The binder covers a mostly polar, strongly basic face of its target, with a greasy patch at one end. The target is a peptidyl-prolyl cis-trans isomerase from flowering plants (Mesangiospermae), an enzyme of the family that flips the peptide bond before proline; the chain shown may be one domain of it. The binder is a 94-residue helical minibinder.

Target: MSSSAAVGQVRASHILIKHQGSRRPASWKDPEGRIIKNTTRESAVSQLTVIREDIISGKSKFEDVASRISDCSSAKRGGDLGPFGRGQMQKPFEEATFALKVGEVSDIVDTDSGVHIIKRIA

Starting binder: SEEERRESERYYNGADRVLDRFVAAAALLRRLGIDGEEDRAMYREMRRVMDRLYGLVDYIAPRRVVPDRRAYDELMREARAAADRHEAALRARQ

On the target, R23, R24, W28, P31 and E32 form one side of the site, K18, C72, S73, K76 and R77 the middle, and L81, M89, Q90 and F93 the greasy end. In the starting binder, helix 1 supplies Y12 against R23, D16 and D20 in salt bridges with R24, L19 against R24, V23 against E32, and R30 paired with E32. Helix 2 supplies R47, Y54, D58 and P62, and the loop after it R63 and R64.

Poses and effects on binding alike are computed, read from how a structure prediction model scores each interface, and nothing here is measured. Each step changes the current lead, and its swaps are kept only if the prediction improves.

Step 1 combines E9V and D58E. On helix 1, E9 only grazes target R23. On helix 2, D58 sits against C72 and S73 and hydrogen-bonds to S73, both side chain and backbone. The pair is predicted to diminish binding greatly, and the starting design remains the current lead. The model finds no pose it trusts, so there are no new contacts to read. Glutamate keeps the charge of D58 but is longer, which may spoil a close fit at S73.

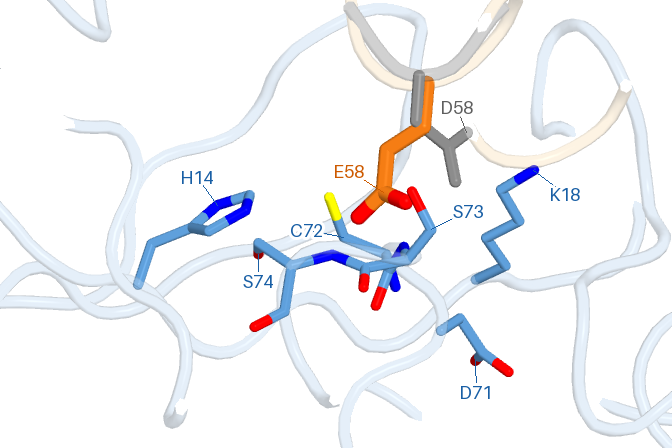
D58E modelled on the starting pose, with the old side chain in gray, the new one in orange and target residues including K18, C72 and S73 in blue. In every panel, a dashed line is a polar contact in that particular model; the description keeps to bonds found in a majority of the models.

Step 2 brings V23I and A61E. V23, on helix 1, rests against target E32; A61, near the end of helix 2, lightly touches Q90 and S113. Computed binding goes down steeply, and the swaps are dropped. Again no reliable pose emerges. A plausible reason is that A61E forces a larger, charged side chain into a spot where a small alanine sits.

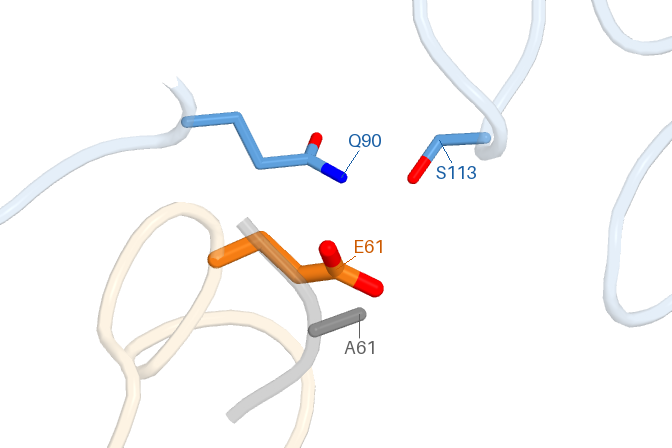
A61E modelled on the earlier pose, beside target Q90 and S113.

Step 3 tests R47F with D51E, both on helix 2. The R47 side chain hydrogen-bonds to the backbone of target W28, while D51 makes slight contact with W28 and K76. Predicted affinity falls by a large margin, so the lead is unchanged. The pose is too uncertain to show what replaces these contacts, but a phenylalanine side chain cannot make the hydrogen bond that R47 made.

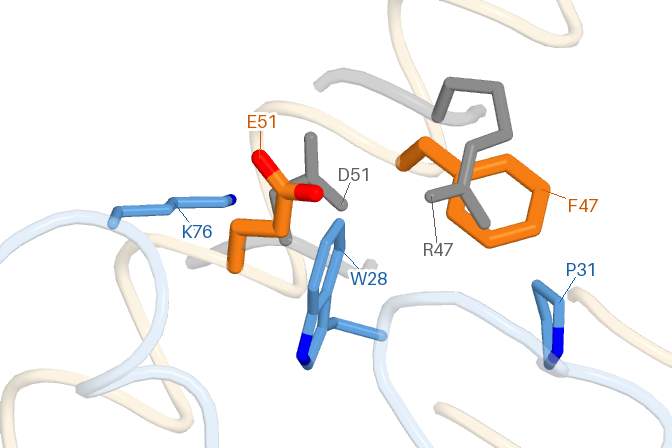
R47F and D51E modelled on the earlier pose, near target W28, P31 and K76.

Step 4 pairs V49L with P62L on helix 2. V49 has no steady contact with the target. P62 lies against M89 and shares a backbone-to-backbone hydrogen bond with Q90. This time the pair is predicted to boost binding clearly, and it becomes the current lead. L62 keeps the bond to Q90 and now reaches L81 and F93 as well as M89. Elsewhere, D58 gains a salt bridge with K18, and the backbone of A61 a hydrogen bond to Q90. The likely reason is the extra hydrophobic contact from L62, though V49L comes with it.

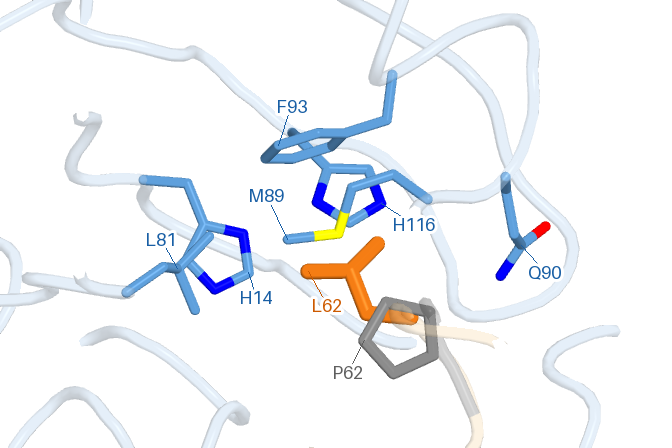
P62L beside target L81, M89, Q90 and F93.

Step 5 swaps N13W and L62F into the new lead. N13, on helix 1, just brushes R23; L62 covers L81, M89 and F93. For this pair, computed binding goes down a long way, and neither swap is kept. W13 still only brushes R23. F62 holds M89, F93 and the bond to Q90, but trades L81 for H116, while the D58–K18 salt bridge and the A61 bond to Q90 disappear. The bulkier ring may fit less well than leucine here.

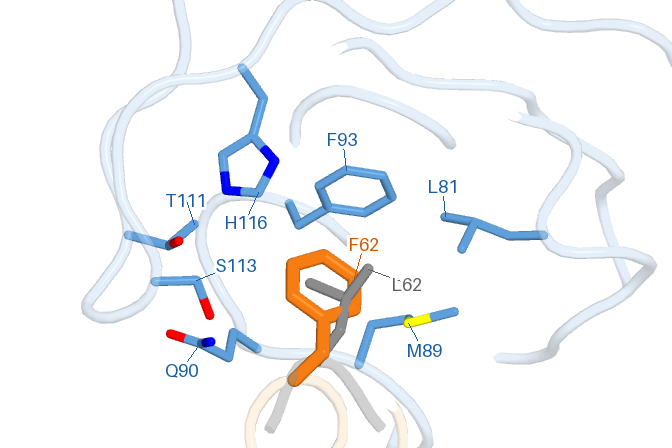
L62F beside target L81, M89, F93 and H116.

Step 6 joins L19E to G55Y. L19 lies against target R24 from helix 1, and G55 on helix 2 has a faint contact with S73. The pair is predicted to diminish binding severely, so the lead stands. No dependable pose results. An acid near R24 should be attractive on charge alone, so the contacts leave this loss unexplained.

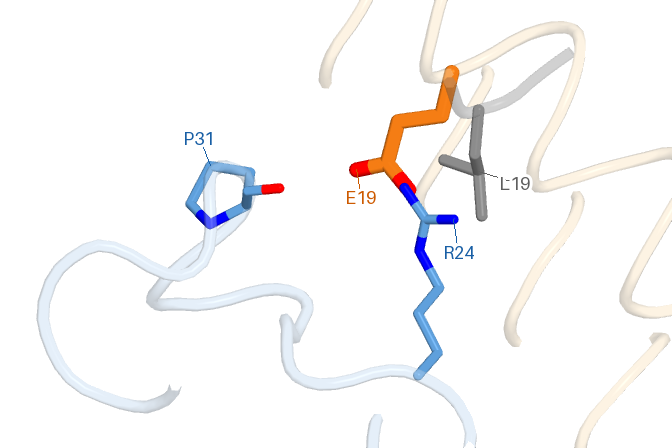
L19E modelled on the earlier pose, near target R24 and P31.

Step 7 changes V23Y, where valine meets target E32, and L62V, where leucine covers L81, M89 and F93. Predicted affinity falls sharply, and the lead keeps both old residues. With no trustworthy pose, the cause is open; valine is shorter than leucine and may fill the greasy patch less well.

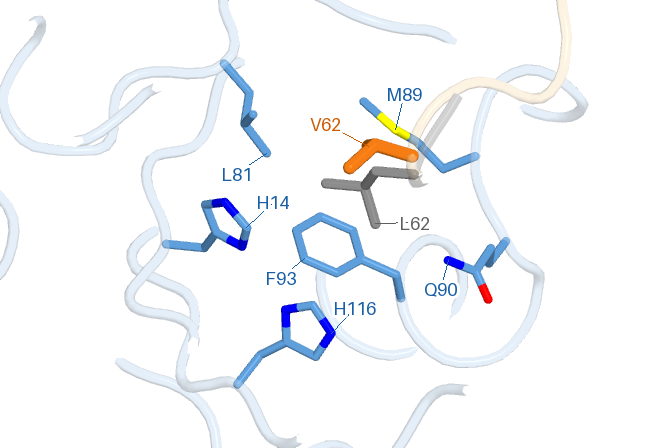
L62V near target L81, M89, Q90 and F93.

Step 8 puts L62F together with R63M. R63, in the loop, lies on M89, and its side chain hydrogen-bonds to the backbone of L81. Computed binding drops far below the current lead, which is retained. F62 now touches H14, C72, M89, F93 and H116, while M63 meets F84 and M89 without the bond to L81. With so many hydrophobic contacts present, the contact list does not neatly explain the loss.

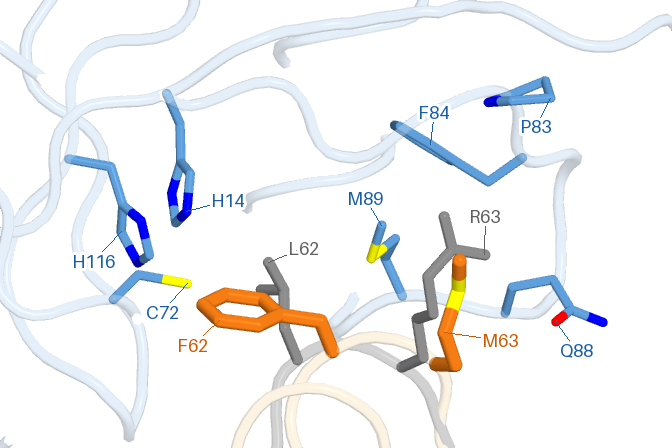
L62F and R63M among target H14, C72, F84, M89 and H116.

Step 9 sets L19Q beside R63K. L19 leans on R24; R63 holds the L81 backbone and M89. The result is a large predicted loss of binding, and the swaps are not carried forward. The pose is again unreliable. R63K preserves the positive charge, whereas L19Q replaces a hydrophobic side chain with a polar one, a possible but unproven source of trouble.

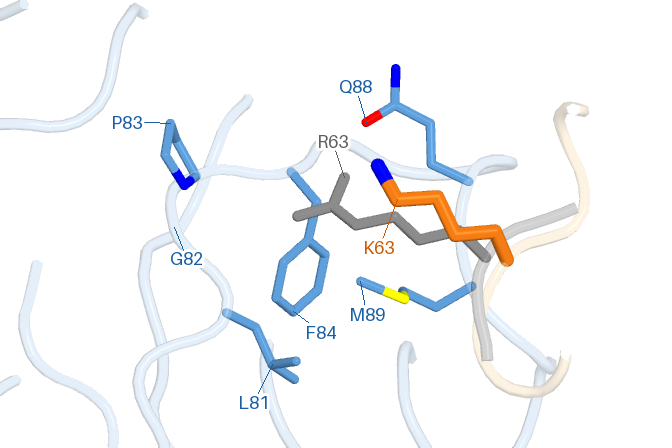
R63K near target L81, Q88 and M89.

Step 10 takes R30D and L62W. R30, on helix 1, forms a salt bridge with target E32; L62 still covers L81, M89 and F93. Binding is predicted to weaken greatly, leaving the lead as it was. D30 has no steady contact, and W62 sits on H14 and M89. A27 picks up E32, but the D58–K18 and A61–Q90 contacts are lost. R30D turns an attraction to E32 into a likely repulsion, and the large W62 ring no longer covers L81 or F93.

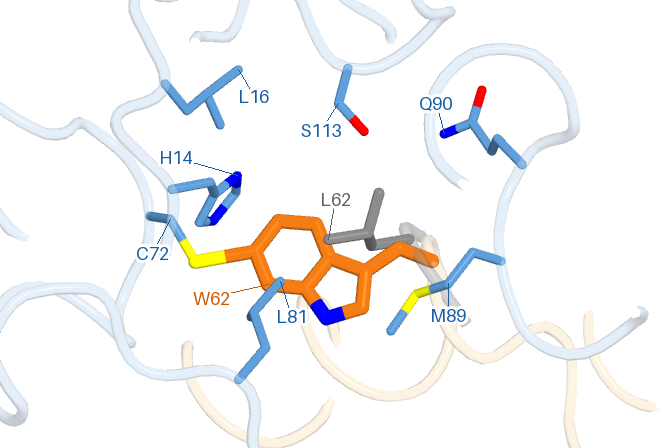
L62W beside target H14, L81, M89 and Q90.

Step 11 makes M46L and Y54D on helix 2. M46 has no steady target contact. Y54 is busy: it spreads over R24, A26, S27 and W28, and hydrogen-bonds to R24 and the P31 backbone. The pair is predicted to boost binding clearly, and it becomes the current lead. Yet D54 keeps only W28, L46 still touches nothing steadily, and D58 loses its salt bridge with K18. The contacts do not explain the gain.

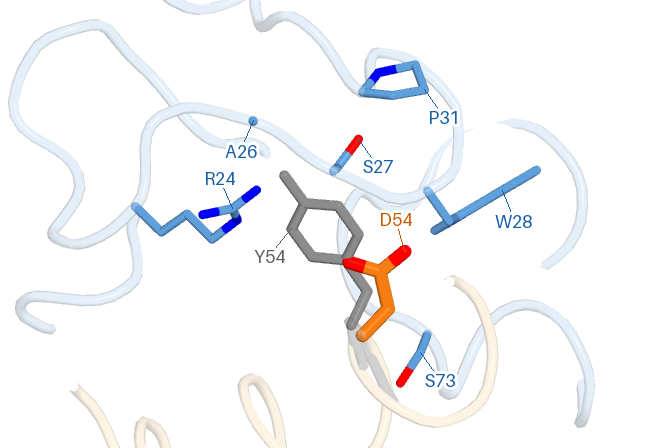
Y54D near target R24, W28 and P31.

Step 12 adds D16T and G55E. D16 forms a salt bridge with R24 from helix 1; G55 grazes S73. Computed binding goes up plainly, and both swaps are carried forward. T16 scarcely meets R24, but E55 rests on S73 and forms salt bridges with K76 and R77. An acid facing two basic residues is a reasonable explanation, although D16T is not separated from it.

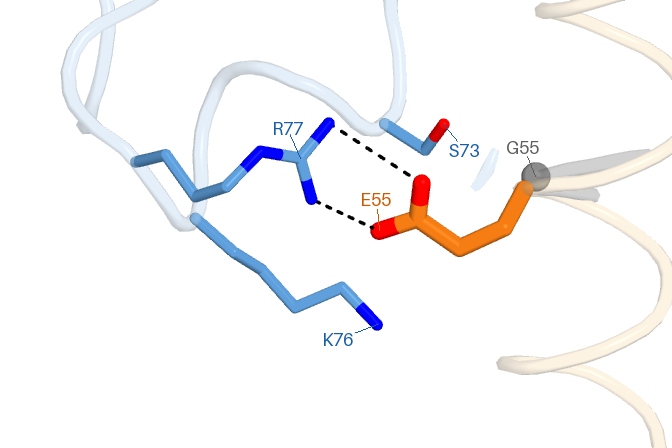
G55E beside target S73, K76 and R77.

Step 13 applies D54I, at the residue against W28, and D58L, at the one that touches C72 and hydrogen-bonds to S73. Predicted affinity falls heavily, so both aspartates stay. No firm pose is found. Leucine's side chain cannot hydrogen-bond to S73, which may be the cost.

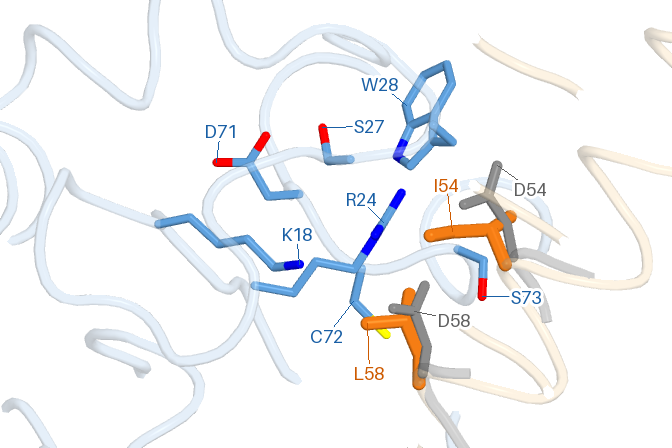
D54I and D58L modelled on the earlier pose, near target W28, C72 and S73.

Step 14 repeats D54I, now with E55S, which removes the acid paired with K76 and R77. Predicted binding is essentially level, and the lead is kept. I54 still covers W28, while S55 only skims S73. R47 regains its bond to the W28 backbone, V57 rests on R24, and D58 forms a salt bridge with R24; D20 loses its own to R24, and D58 leaves C72. These gains may offset the losses.

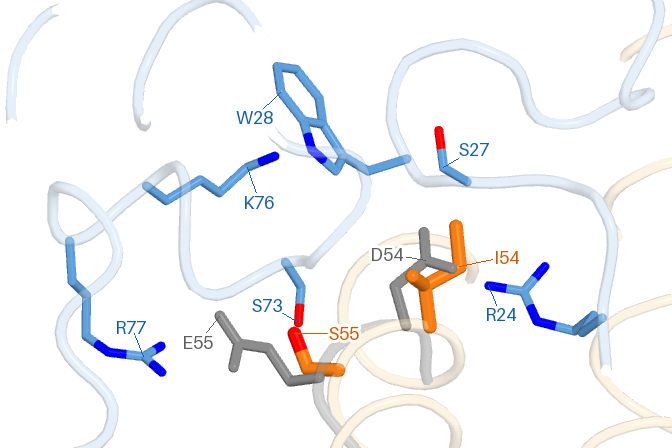
D54I and E55S near target W28, S73, K76 and R77.

Step 15 tries R47A and D54N. In the current lead, R47 merely skims W28 and P31, and D54 covers W28. The computed effect is close to nil, and the lead does not change. A47 touches nothing steadily, N54 still covers W28, and M50 loses P31. Asparagine is similar in size to aspartate but uncharged, so the charge at 54 does not appear essential.

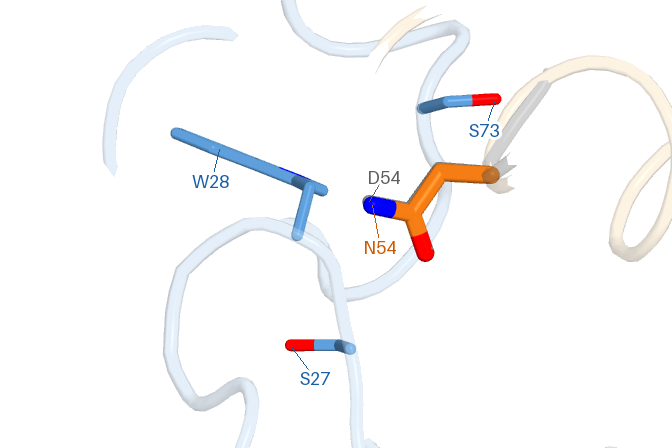
D54N beside target S27, W28 and S73.

Step 16 introduces L19H, at the leucine on R24, and D54P, at the aspartate on W28. Binding is predicted to fall dramatically, and the swaps are discarded. H19 makes only light contact with R24 and P31, P54 with R24 and S73, and the D20–R24 salt bridge is gone. Proline inside a helix tends to disturb it, a likely part of the loss.

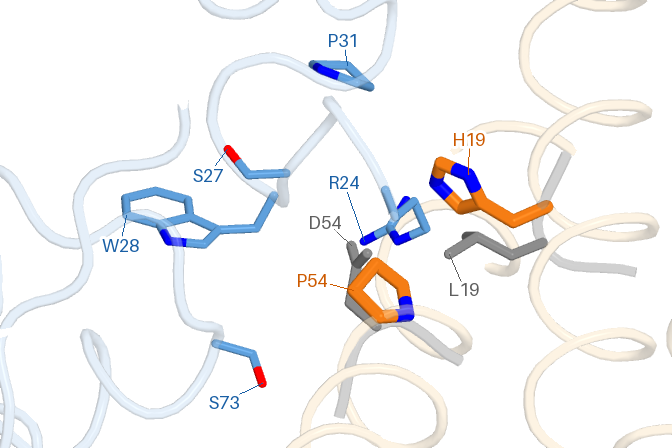
L19H and D54P near target R24, W28, P31 and S73.

Step 17 replaces both loop arginines, R63T and R64T. R63 hydrogen-bonds to the L81 backbone and rests on Q88 and M89; R64 lies on Q90. Predicted affinity hardly moves, and the lead is retained. T63 has slight contact with Q88, M89 and Q90, while T64 hydrogen-bonds to the backbone of G87 and Q88. Those new bonds may compensate for the lost arginine contacts.

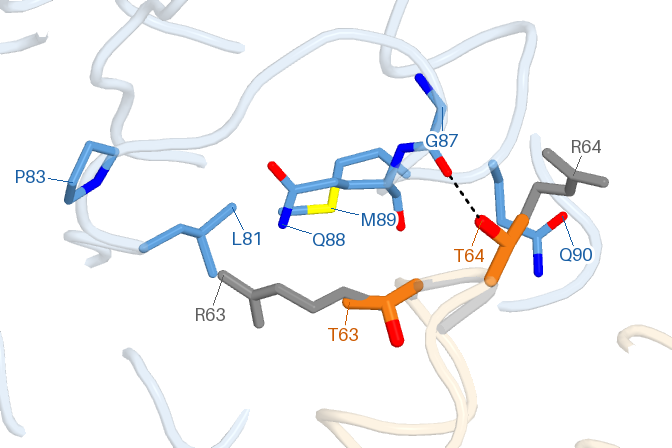
R63T and R64T near target L81, Q88, M89 and Q90.

Step 18 combines V23Q, where valine covers P31 and E32, with R47Y, where arginine skims W28 and P31. The pair is predicted to diminish binding plainly, and the lead stays put. Q23 keeps P31 but loses E32, and Y47 has no steady contact. A polar side chain may suit the spot against P31 less well than valine.

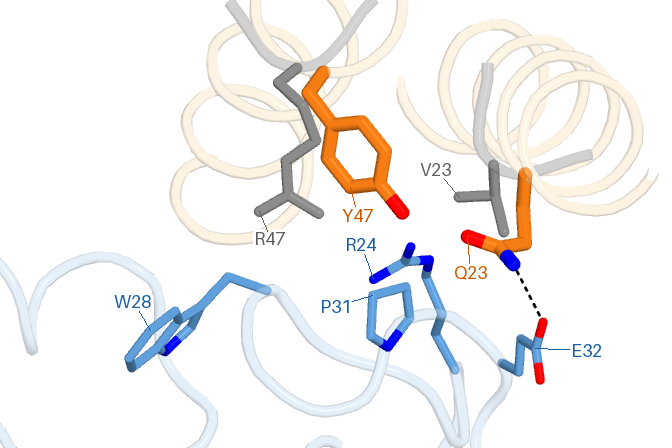
V23Q and R47Y near target W28, P31 and E32.

Step 19 tests R47L and M50E. R47 has only its slight contacts with W28 and P31; M50 rests on P31. Computed binding stays about where it was, so neither swap is adopted. L47 makes no steady contact and E50 scarcely reaches P31, suggesting that these contacts contribute little.

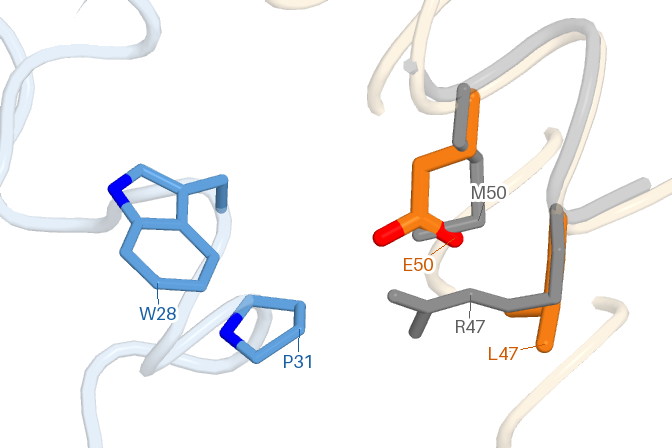
R47L and M50E near target W28 and P31.

The best design overall is the lead from step 12, carrying V49L, P62L, M46L, Y54D, D16T and G55E. It is predicted to bind far better than the starting design.

Final binder: SEEERRESERYYNGATRVLDRFVAAAALLRRLGIDGEEDRAMYRELRRLMDRLDELVDYIALRRVVPDRRAYDELMREARAAADRHEAALRARQ

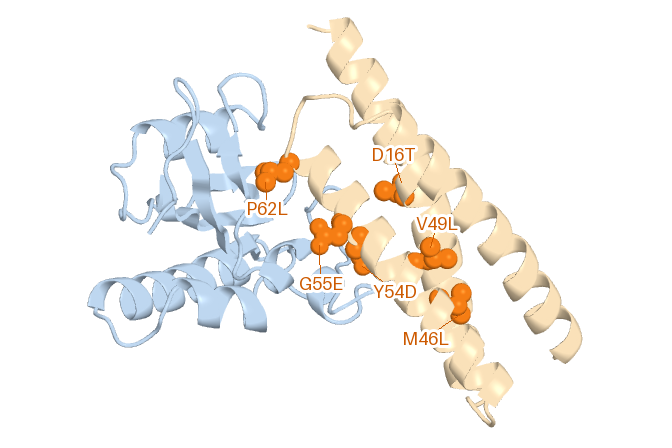
The whole final complex, with the target in pale blue, the binder in pale orange and the side chains that differ from the start as orange spheres.

What this target wants, as far as the predictions favor anything, is a greasy contact at one end and well-placed polar ones in the middle. At 62, leucine over L81, M89 and F93 is the favored choice; valine, phenylalanine and tryptophan all come with large losses, though always beside another swap. At 58, aspartate suits S73, and both glutamate and leucine coincide with large losses. On helix 1, leucine at 19 and valine at 23 are the safer hydrophobic choices against R24 and P31/E32, since every replacement tried comes with a loss, never in isolation.

An acid at 55 can pair with K76 and R77, but serine there, together with D54I, scores about the same, so it is helpful rather than proven necessary. Position 54 tolerates aspartate, asparagine and probably isoleucine against W28; proline is best avoided. In the final lead, alanine or leucine at 47, glutamate at 50 and the threonine pair at 63 and 64 cost little in the combinations tried, which makes these positions reasonable places to vary. The predictions also advise caution with bulk or charge at 61 and with an acid at 30 facing E32, though neither was tested alone.